# Designing a minibinder for a DUF4166 domain-containing protein from Streptomycetaceae

Target sequence: MARKPQQPDPAAAWLPIDDYLWHTCDIVADIVEGRVDRRPRMASMARLQPGERVLACGPAQRFTLRQAGDGSYRHQGGFAFGSPAFVAGAVAVNAMGNAARRRQAAQDMVPRWMPDGGGEATITEQGVYLAHPISPLTLGFTGLDAIDLPTLDAFEGRFRDVHSGHYISIRLHSPWAPLMFVLGALAAFPAHPRLLGGAWLPPGFLYKCAVYGRPVRPVPDVVPGMAAAPAPPPPPSMPPSVPPPPHNPYG

Starting binder: MSFLFSARTGELTGNFPPKDKKLFEKLKKLYKKLYKINKKGKSKKDKRQARRIIRKLRKLLARARR

Backbone model:
Amino acid sequence: MARKPQQPDPAAAWLPIDDYLWHTCDIVADIVEGRVDRRPRMASMARLQPGERVLACGPAQRFTLRQAGDGSYRHQGGFAFGSPAFVAGAVAVNAMGNAARRRQAAQDMVPRWMPDGGGEATITEQGVYLAHPISPLTLGFTGLDAIDLPTLDAFEGRFRDVHSGHYISIRLHSPWAPLMFVLGALAAFPAHPRLLGGAWLPPGFLYKCAVYGRPVRPVPDVVPGMAAAPAPPPPPSMPPSVPPPPHNPYG
Amino acid sequence: MSFLFSARTGELTGNFPPKDKKLFEKLKKLYKKLYKINKKGKSKKDKRQARRIIRKLRKLLARARR
Repeated sequence: MARKPQQPDPAAAWLPIDDYLWHTCDIVADIVEGRVDRRPRMASMARLQPGERVLACGPAQRFTLRQAGDGSYRHQGGFAFGSPAFVAGAVAVNAMGNAARRRQAAQDMVPRWMPDGGGEATITEQGVYLAHPISPLTLGFTGLDAIDLPTLDAFEGRFRDVHSGHYISIRLHSPWAPLMFVLGALAAFPAHPRLLGGAWLPPGFLYKCAVYGRPVRPVPDVVPGMAAAPAPPPPPSMPPSVPPPPHNPYG
Repeated sequence: MSFLFSARTGELTGNFPPKDKKLFEKLKKLYKKLYKINKKGKSKKDKRQARRIIRKLRKLLARARR
């Protein structure tokens, strides 16, 4: 066969990320079936809107795509939080001569993913709330201009900051990143290529769930990546290939 | 393979291997058409047309992943 779908090794270990992925699928199935109100209530310190329900909580690390000199927060090897004016004025002027400033200015034109803090994320159908004592974030899905899931642990969003007028790209690194993505796609980007192609789940994940006796409820009409899982393979009936007779692969 | 989808403009941008350029251009056209339909008021006719485009996109995206 010139091309076939990847299947997981049936002996592959169930890892902590598989729990997050399984719960992501379970949450999506409840949303599609209108059963979110039957899920256990979860506590959160987030200030939710009336009727808003917590679907998951977990750690998240925030990164912002920044180009220095555009008013963005700048980080020069030290710990610094605050407004762009505080960071740029205090650190850049005191640390640099003219030649170093020219080299830093050229480097500052290249956008980079800069850490912006971490904390507890609260995830709802409406968005993601990231708790932080200094830089809290509320990220409403319908307010985003673009989303993606560049890796299984990184949710990416772009929005327009109403105060500056600039577009801001952020990444949230979290074991809940696939949940953030699929909720955002269902809420505001229902034709997203990653949603329509099922590329928000690892290949063979639904099959892995079935092998472990935890099948995902299928909702293929709304979420193509959650089609019915194939039947689990029969248990291996063959000893290692060297000893068994060729005509009896089932043992 | 990477591409970016903008809900505001309906544009799909990205980088495909050269043999996938025809498929990528077809995807771009379909996403632009879908954006135009969704930007207007939504009649039952427009919703049926949008569903047909989404089904075609599903097939093309499955092909792009092979």

All structures and binding outcomes here are computed predictions that only experiments could confirm.

## The first strand and the helices

Q: Hypothetically, would F5L/R66Q make the starting design better or worse at binding?

A: Far better, by prediction, and it becomes the current lead. In the binder's first strand, L5 keeps the contact F5 makes with target P193 and adds H192. The backbones of binder M1 and F3 gain hydrogen bonds to target R194 and D148, and binder L4 settles against target A146. Terminal position 66 makes no lasting contact either way, so leucine may be seating the strand better, though neither mutation is tested alone.

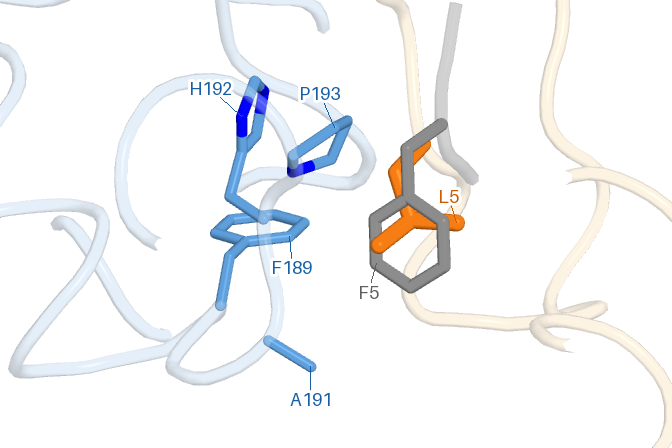
F5L beside target H192 and P193, with the old side chain gray, the new one orange and target residues blue. Each close-up shows one of several predicted models, with close polar atoms joined by dashes; only those that persist from model to model count as bonds in the text.

Q: Does Q49K reduce the binder's predicted affinity?

A: No, it stays about the same, and the current lead stands. Neither side chain at this second-helix position holds a target contact. Binder L5 slips off target P193 without evident cost.

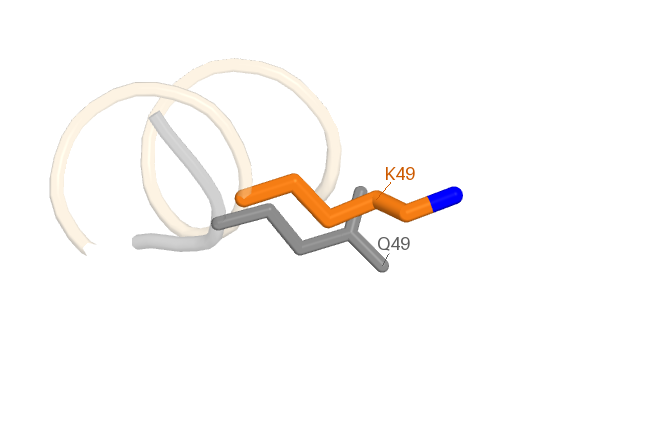
Q49K, with no target residue close enough to draw.

Q: Is M1E/K28Y something I'd regret ordering, binding-wise?

A: Probably; predicted binding is far worse, so both are dropped. In the current lead, the M1 backbone hydrogen-bonds to target R194, while first-helix K28 has no stable partner. The variant cannot be placed reliably, so contacts cannot show which mutation is responsible.

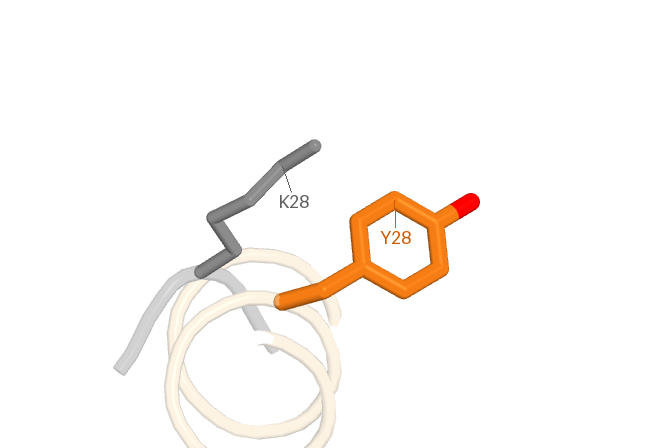
K28Y laid onto the earlier design's pose, with no target residue nearby.

Q: Rate L5V: helps, hurts, or neutral?

A: It hurts predicted binding greatly, so L5 stays. Valine still meets target P193 but loses H192, and binder L4 leaves target A146. Shorter and branched nearer the backbone, valine probably cannot fill the space as leucine does.

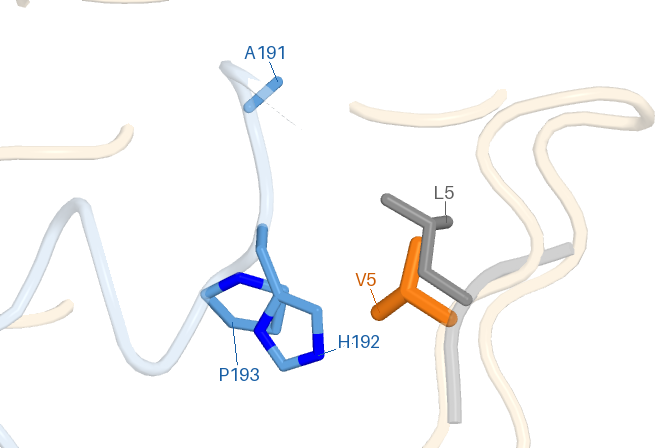
L5V beside target A191, H192 and P193.

## The first helix and target A191

Q: True or false: relative to the current lead, L4I/Y31F/K32Q would favor binding.

A: False; it is predicted to disfavor binding strongly and is discarded. In the current lead, strand residue L4 rests on target A146. First-helix Y31 lies against target A191 and P193 and hydrogen-bonds to the A191 backbone, while neighboring binder K32 has no steady contact. The variant has no dependable bound arrangement, and this trial cannot apportion blame.

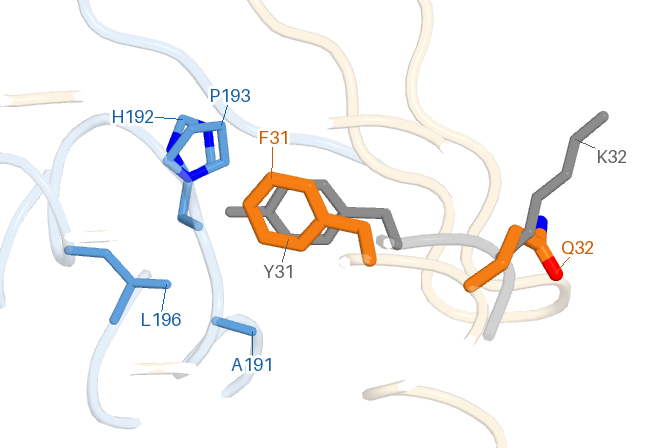
Y31F/K32Q with target A191, H192, P193 and L196.

Q: Hypothetically, would Y31F alone leave this design worse at binding the target, or better?

A: Far worse in the prediction, so Y31 stays. Again, no reliable placement emerges. Phenylalanine keeps the ring but lacks the hydroxyl, suggesting that the hydrogen bond to target A191 anchors the binder.

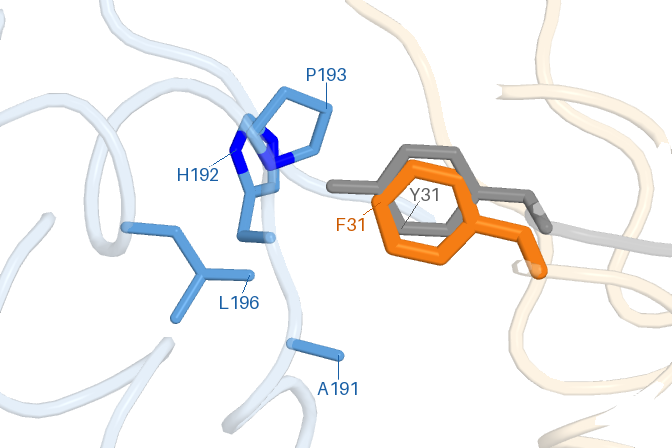
Y31F near target A191 and P193.

Q: Does Y31F/R58M reduce predicted affinity?

A: Yes, sharply, and neither is kept. Second-helix R58 normally lies against target L196 and P224, but this variant's position is uncertain. Y31F is damaging enough alone that the effect of R58M cannot be read.

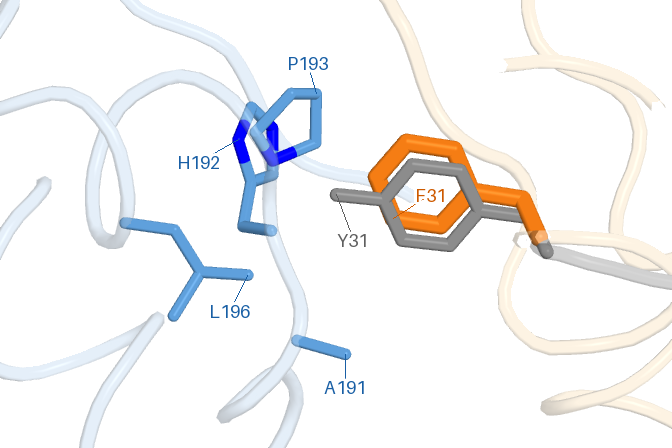
Y31F with target A191, H192, P193 and L196.

## The second strand and the loop by target D145

Q: Would I regret ordering L12M?

A: Probably; modelled binding gets worse, so L12 stays. Both side chains only graze target P193 from the second strand. Binder S6 gains a hydrogen bond to target D145, but binder M1 and F3 lose their backbone bonds to target R194 and D148. The longer methionine may shift the binder's N-terminal segment.

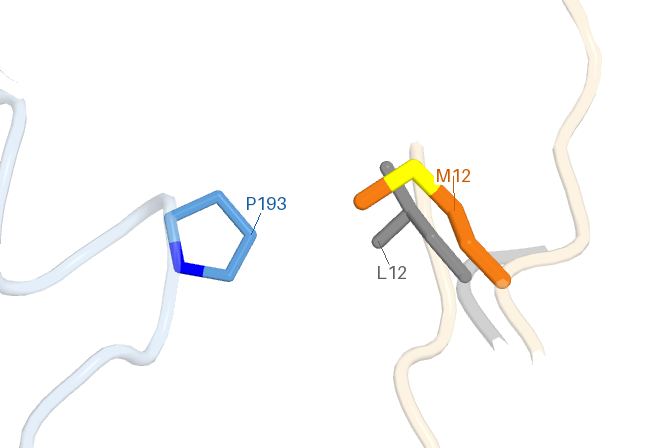
L12M near target P193.

Q: Rate A7V/R58D: helps, hurts, or neutral?

A: It hurts predicted binding severely and is set aside. In the current lead, loop residue A7 touches target F189 and shares a backbone hydrogen bond with D145, while binder R58 rests on target L196 and P224. The variant finds no convincing placement. Valine might fit the loop badly, or short, charged aspartate might suit that nonpolar patch poorly; the two are not separated.

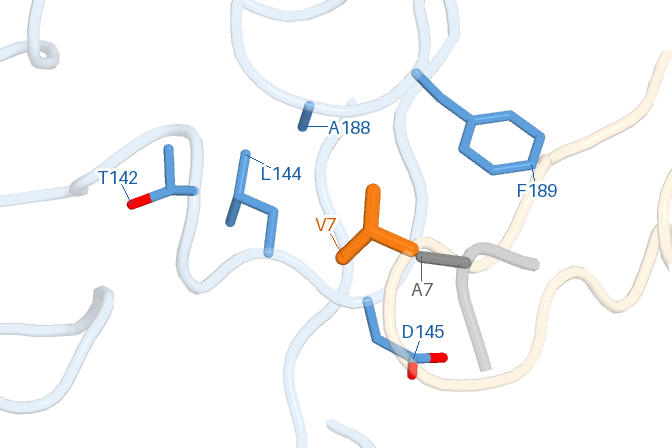
A7V among target T142, L144, D145, A188 and F189.

Q: True or false: relative to the current lead, A7R would favor binding.

A: True, by a large predicted margin, and it becomes the current lead. R7 keeps alanine's contacts, hydrogen-bonds to the backbones of target T142, L144 and A188, and lies against T142 and A188. Arginine's long reach and multiple hydrogen-bond donors plausibly suit this cluster of carbonyls. Binder S6 also gains a bond to target D145. The gain comes despite binder R8 losing its salt bridge to target D145 and binder L61 leaving target L196.

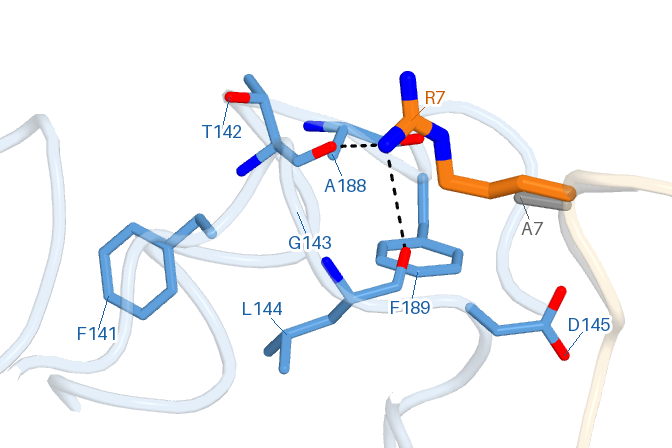
A7R among target T142, L144, D145, A188 and F189.

## The second helix and target L196 and G197

Q: Hypothetically, would L5V/L34I/R65Y weaken or strengthen the binder's hold on the target?

A: Weaken it, as modelled, so none is kept. Second-helix R65 trades hydrogen bonds to the backbones of target G197, G198 and L201 for tyrosine packing against P193, R194, G197 and A199. Binder V5 still touches target P193, while first-helix position 34 loses its faint contact with target A191. Despite gains elsewhere, binder M1 and F3 lose their backbone hydrogen bonds. L5V hurts alone in an earlier trial, so R65Y need not be the cause.

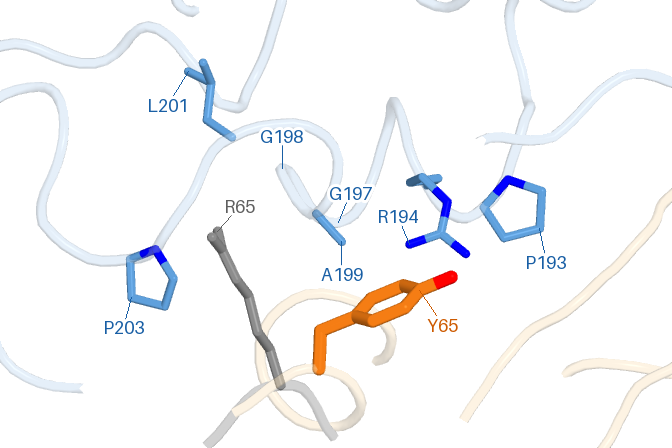
R65Y near target P193, R194, G197 and A199.

Q: Does M1Q/L57V reduce predicted affinity?

A: No, it is roughly unchanged, and the current lead stands. Binder Q1 keeps the bond to target R194, which uses the binder's backbone, and second-helix V57 still reaches target L196. Binder L61 gains contacts with target L196 and G197, while binder L5 loses target P193.

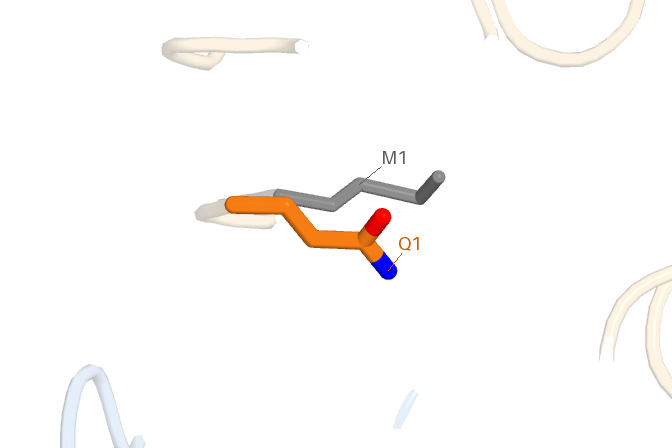
M1Q, with no target residue close enough to draw.

## The N-terminus and neighboring contact sites

Q: Is S2T/N15T/Y35F something I'd regret ordering?

A: No, predicted binding improves, and this becomes the current lead. Like serine, T2 in the binder's N-terminal loop brushes target D148 and R194, but it also grazes P150. Binder positions 15, in a loop, and 35, in the first helix, hold no target contact before or after. Such small differences do not settle the credit.

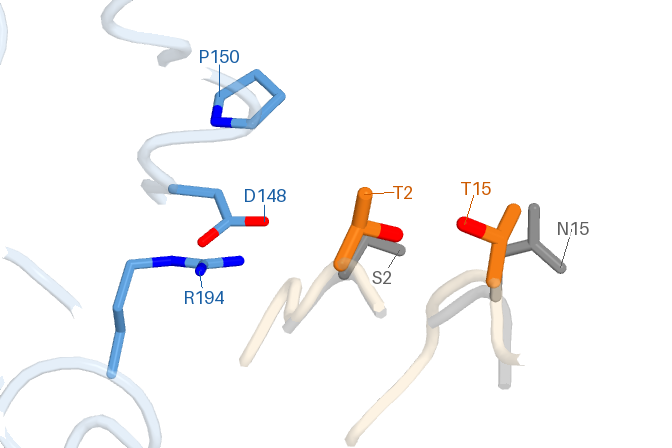
S2T/N15T with target D148, P150 and R194.

Q: Rate R7Y: helps, hurts, or neutral?

A: It hurts predicted binding greatly, so R7 stays. Tyrosine keeps the contacts with target D145 and F189, adds P190 and hydrogen-bonds to the A191 backbone. It gives up the bonds to target T142, L144 and A188, and binder F3 loses its bond to target H192. A lone hydroxyl apparently cannot replace arginine's network.

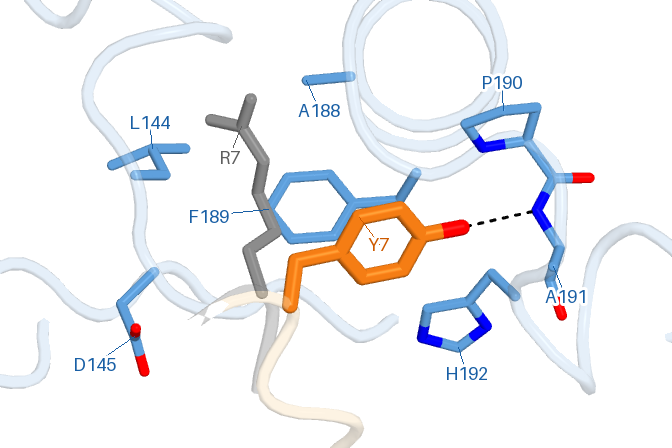
R7Y near target D145, F189, P190 and A191.

Q: True or false: relative to the current lead, T2S would favor binding.

A: False; it is expected to disfavor binding, so T2 stays. The light touch on target P150 disappears, while those on D148 and R194 remain. This reversal isolates a benefit from threonine, perhaps because its methyl group reaches P150 or steadies the binder's backbone.

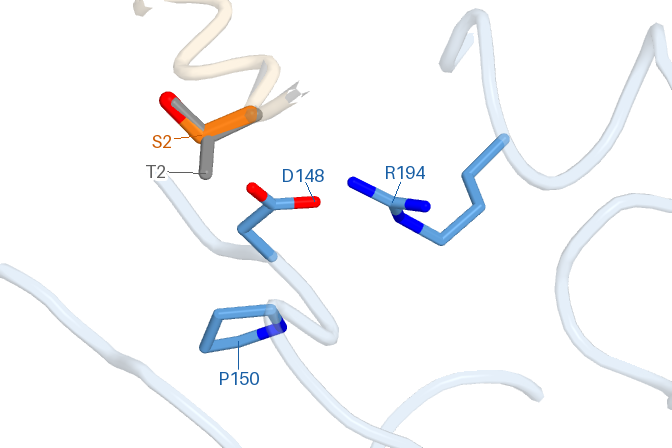
T2S beside target D148, P150 and R194.

Q: With M1Q/Y31H/Q66S, would this design be worse at binding the target, or better?

A: Worse, by prediction, and the current lead stands. Binder H31 keeps the hydrogen bond to target A191 and the contact with P193, but no longer packs against A191. Binder Q1 still bonds to target R194, and binder S66 skims target R3. New contacts from binder L5, L12 and R58 do not compensate. Histidine may preserve the anchor that phenylalanine loses while filling the site less well than tyrosine, though it is not tested alone.

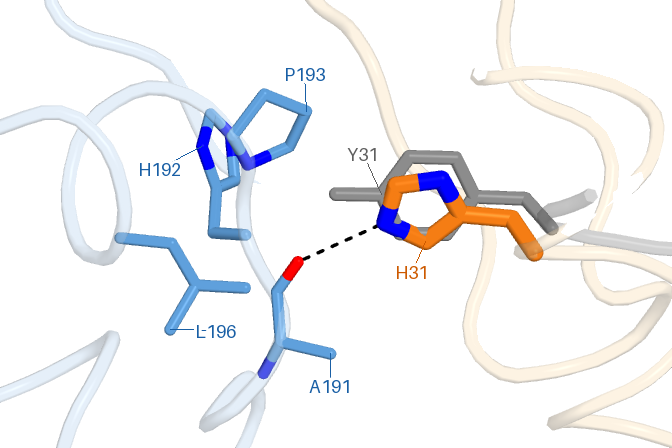
Y31H beside target A191, H192, P193 and L196.

## What this target wants from a binder

The best design carries S2T/F5L/A7R/N15T/Y35F/R66Q. It is predicted to bind far better than the start, with a confidently modelled interface.

Final binder: MTFLLSRRTGELTGTFPPKDKKLFEKLKKLYKKLFKINKKGKSKKDKRQARRIIRKLRKLLARARQ

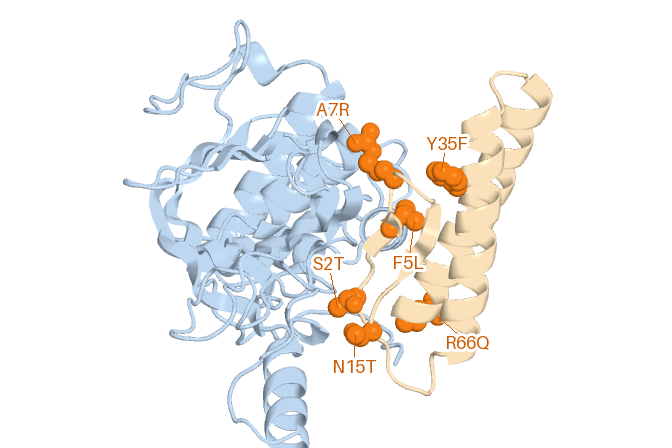
The final complex, with the target pale blue, the binder pale orange and side chains that differ from the start as orange spheres.

The predictions favor side chains that hydrogen-bond to the target's backbone: arginine at binder position 7 for target T142, L144 and A188, and tyrosine at binder position 31 for target A191. They also favor leucine at binder position 5 and threonine at 2, in a segment whose backbone bonds to target D148, H192 and R194.

Around these, binder F3 and L61 cover target P193, and binder I54, L57 and R58 offer nonpolar surface to target L196. Binder S6 and R8 engage target D145, and binder R65 bonds to the backbones of target G197 and G198. None of these supporting positions is tested alone.

The predictions argue against removing the hydroxyl at binder position 31, or placing valine at 5, tyrosine at 7, serine at 2 or methionine at 12.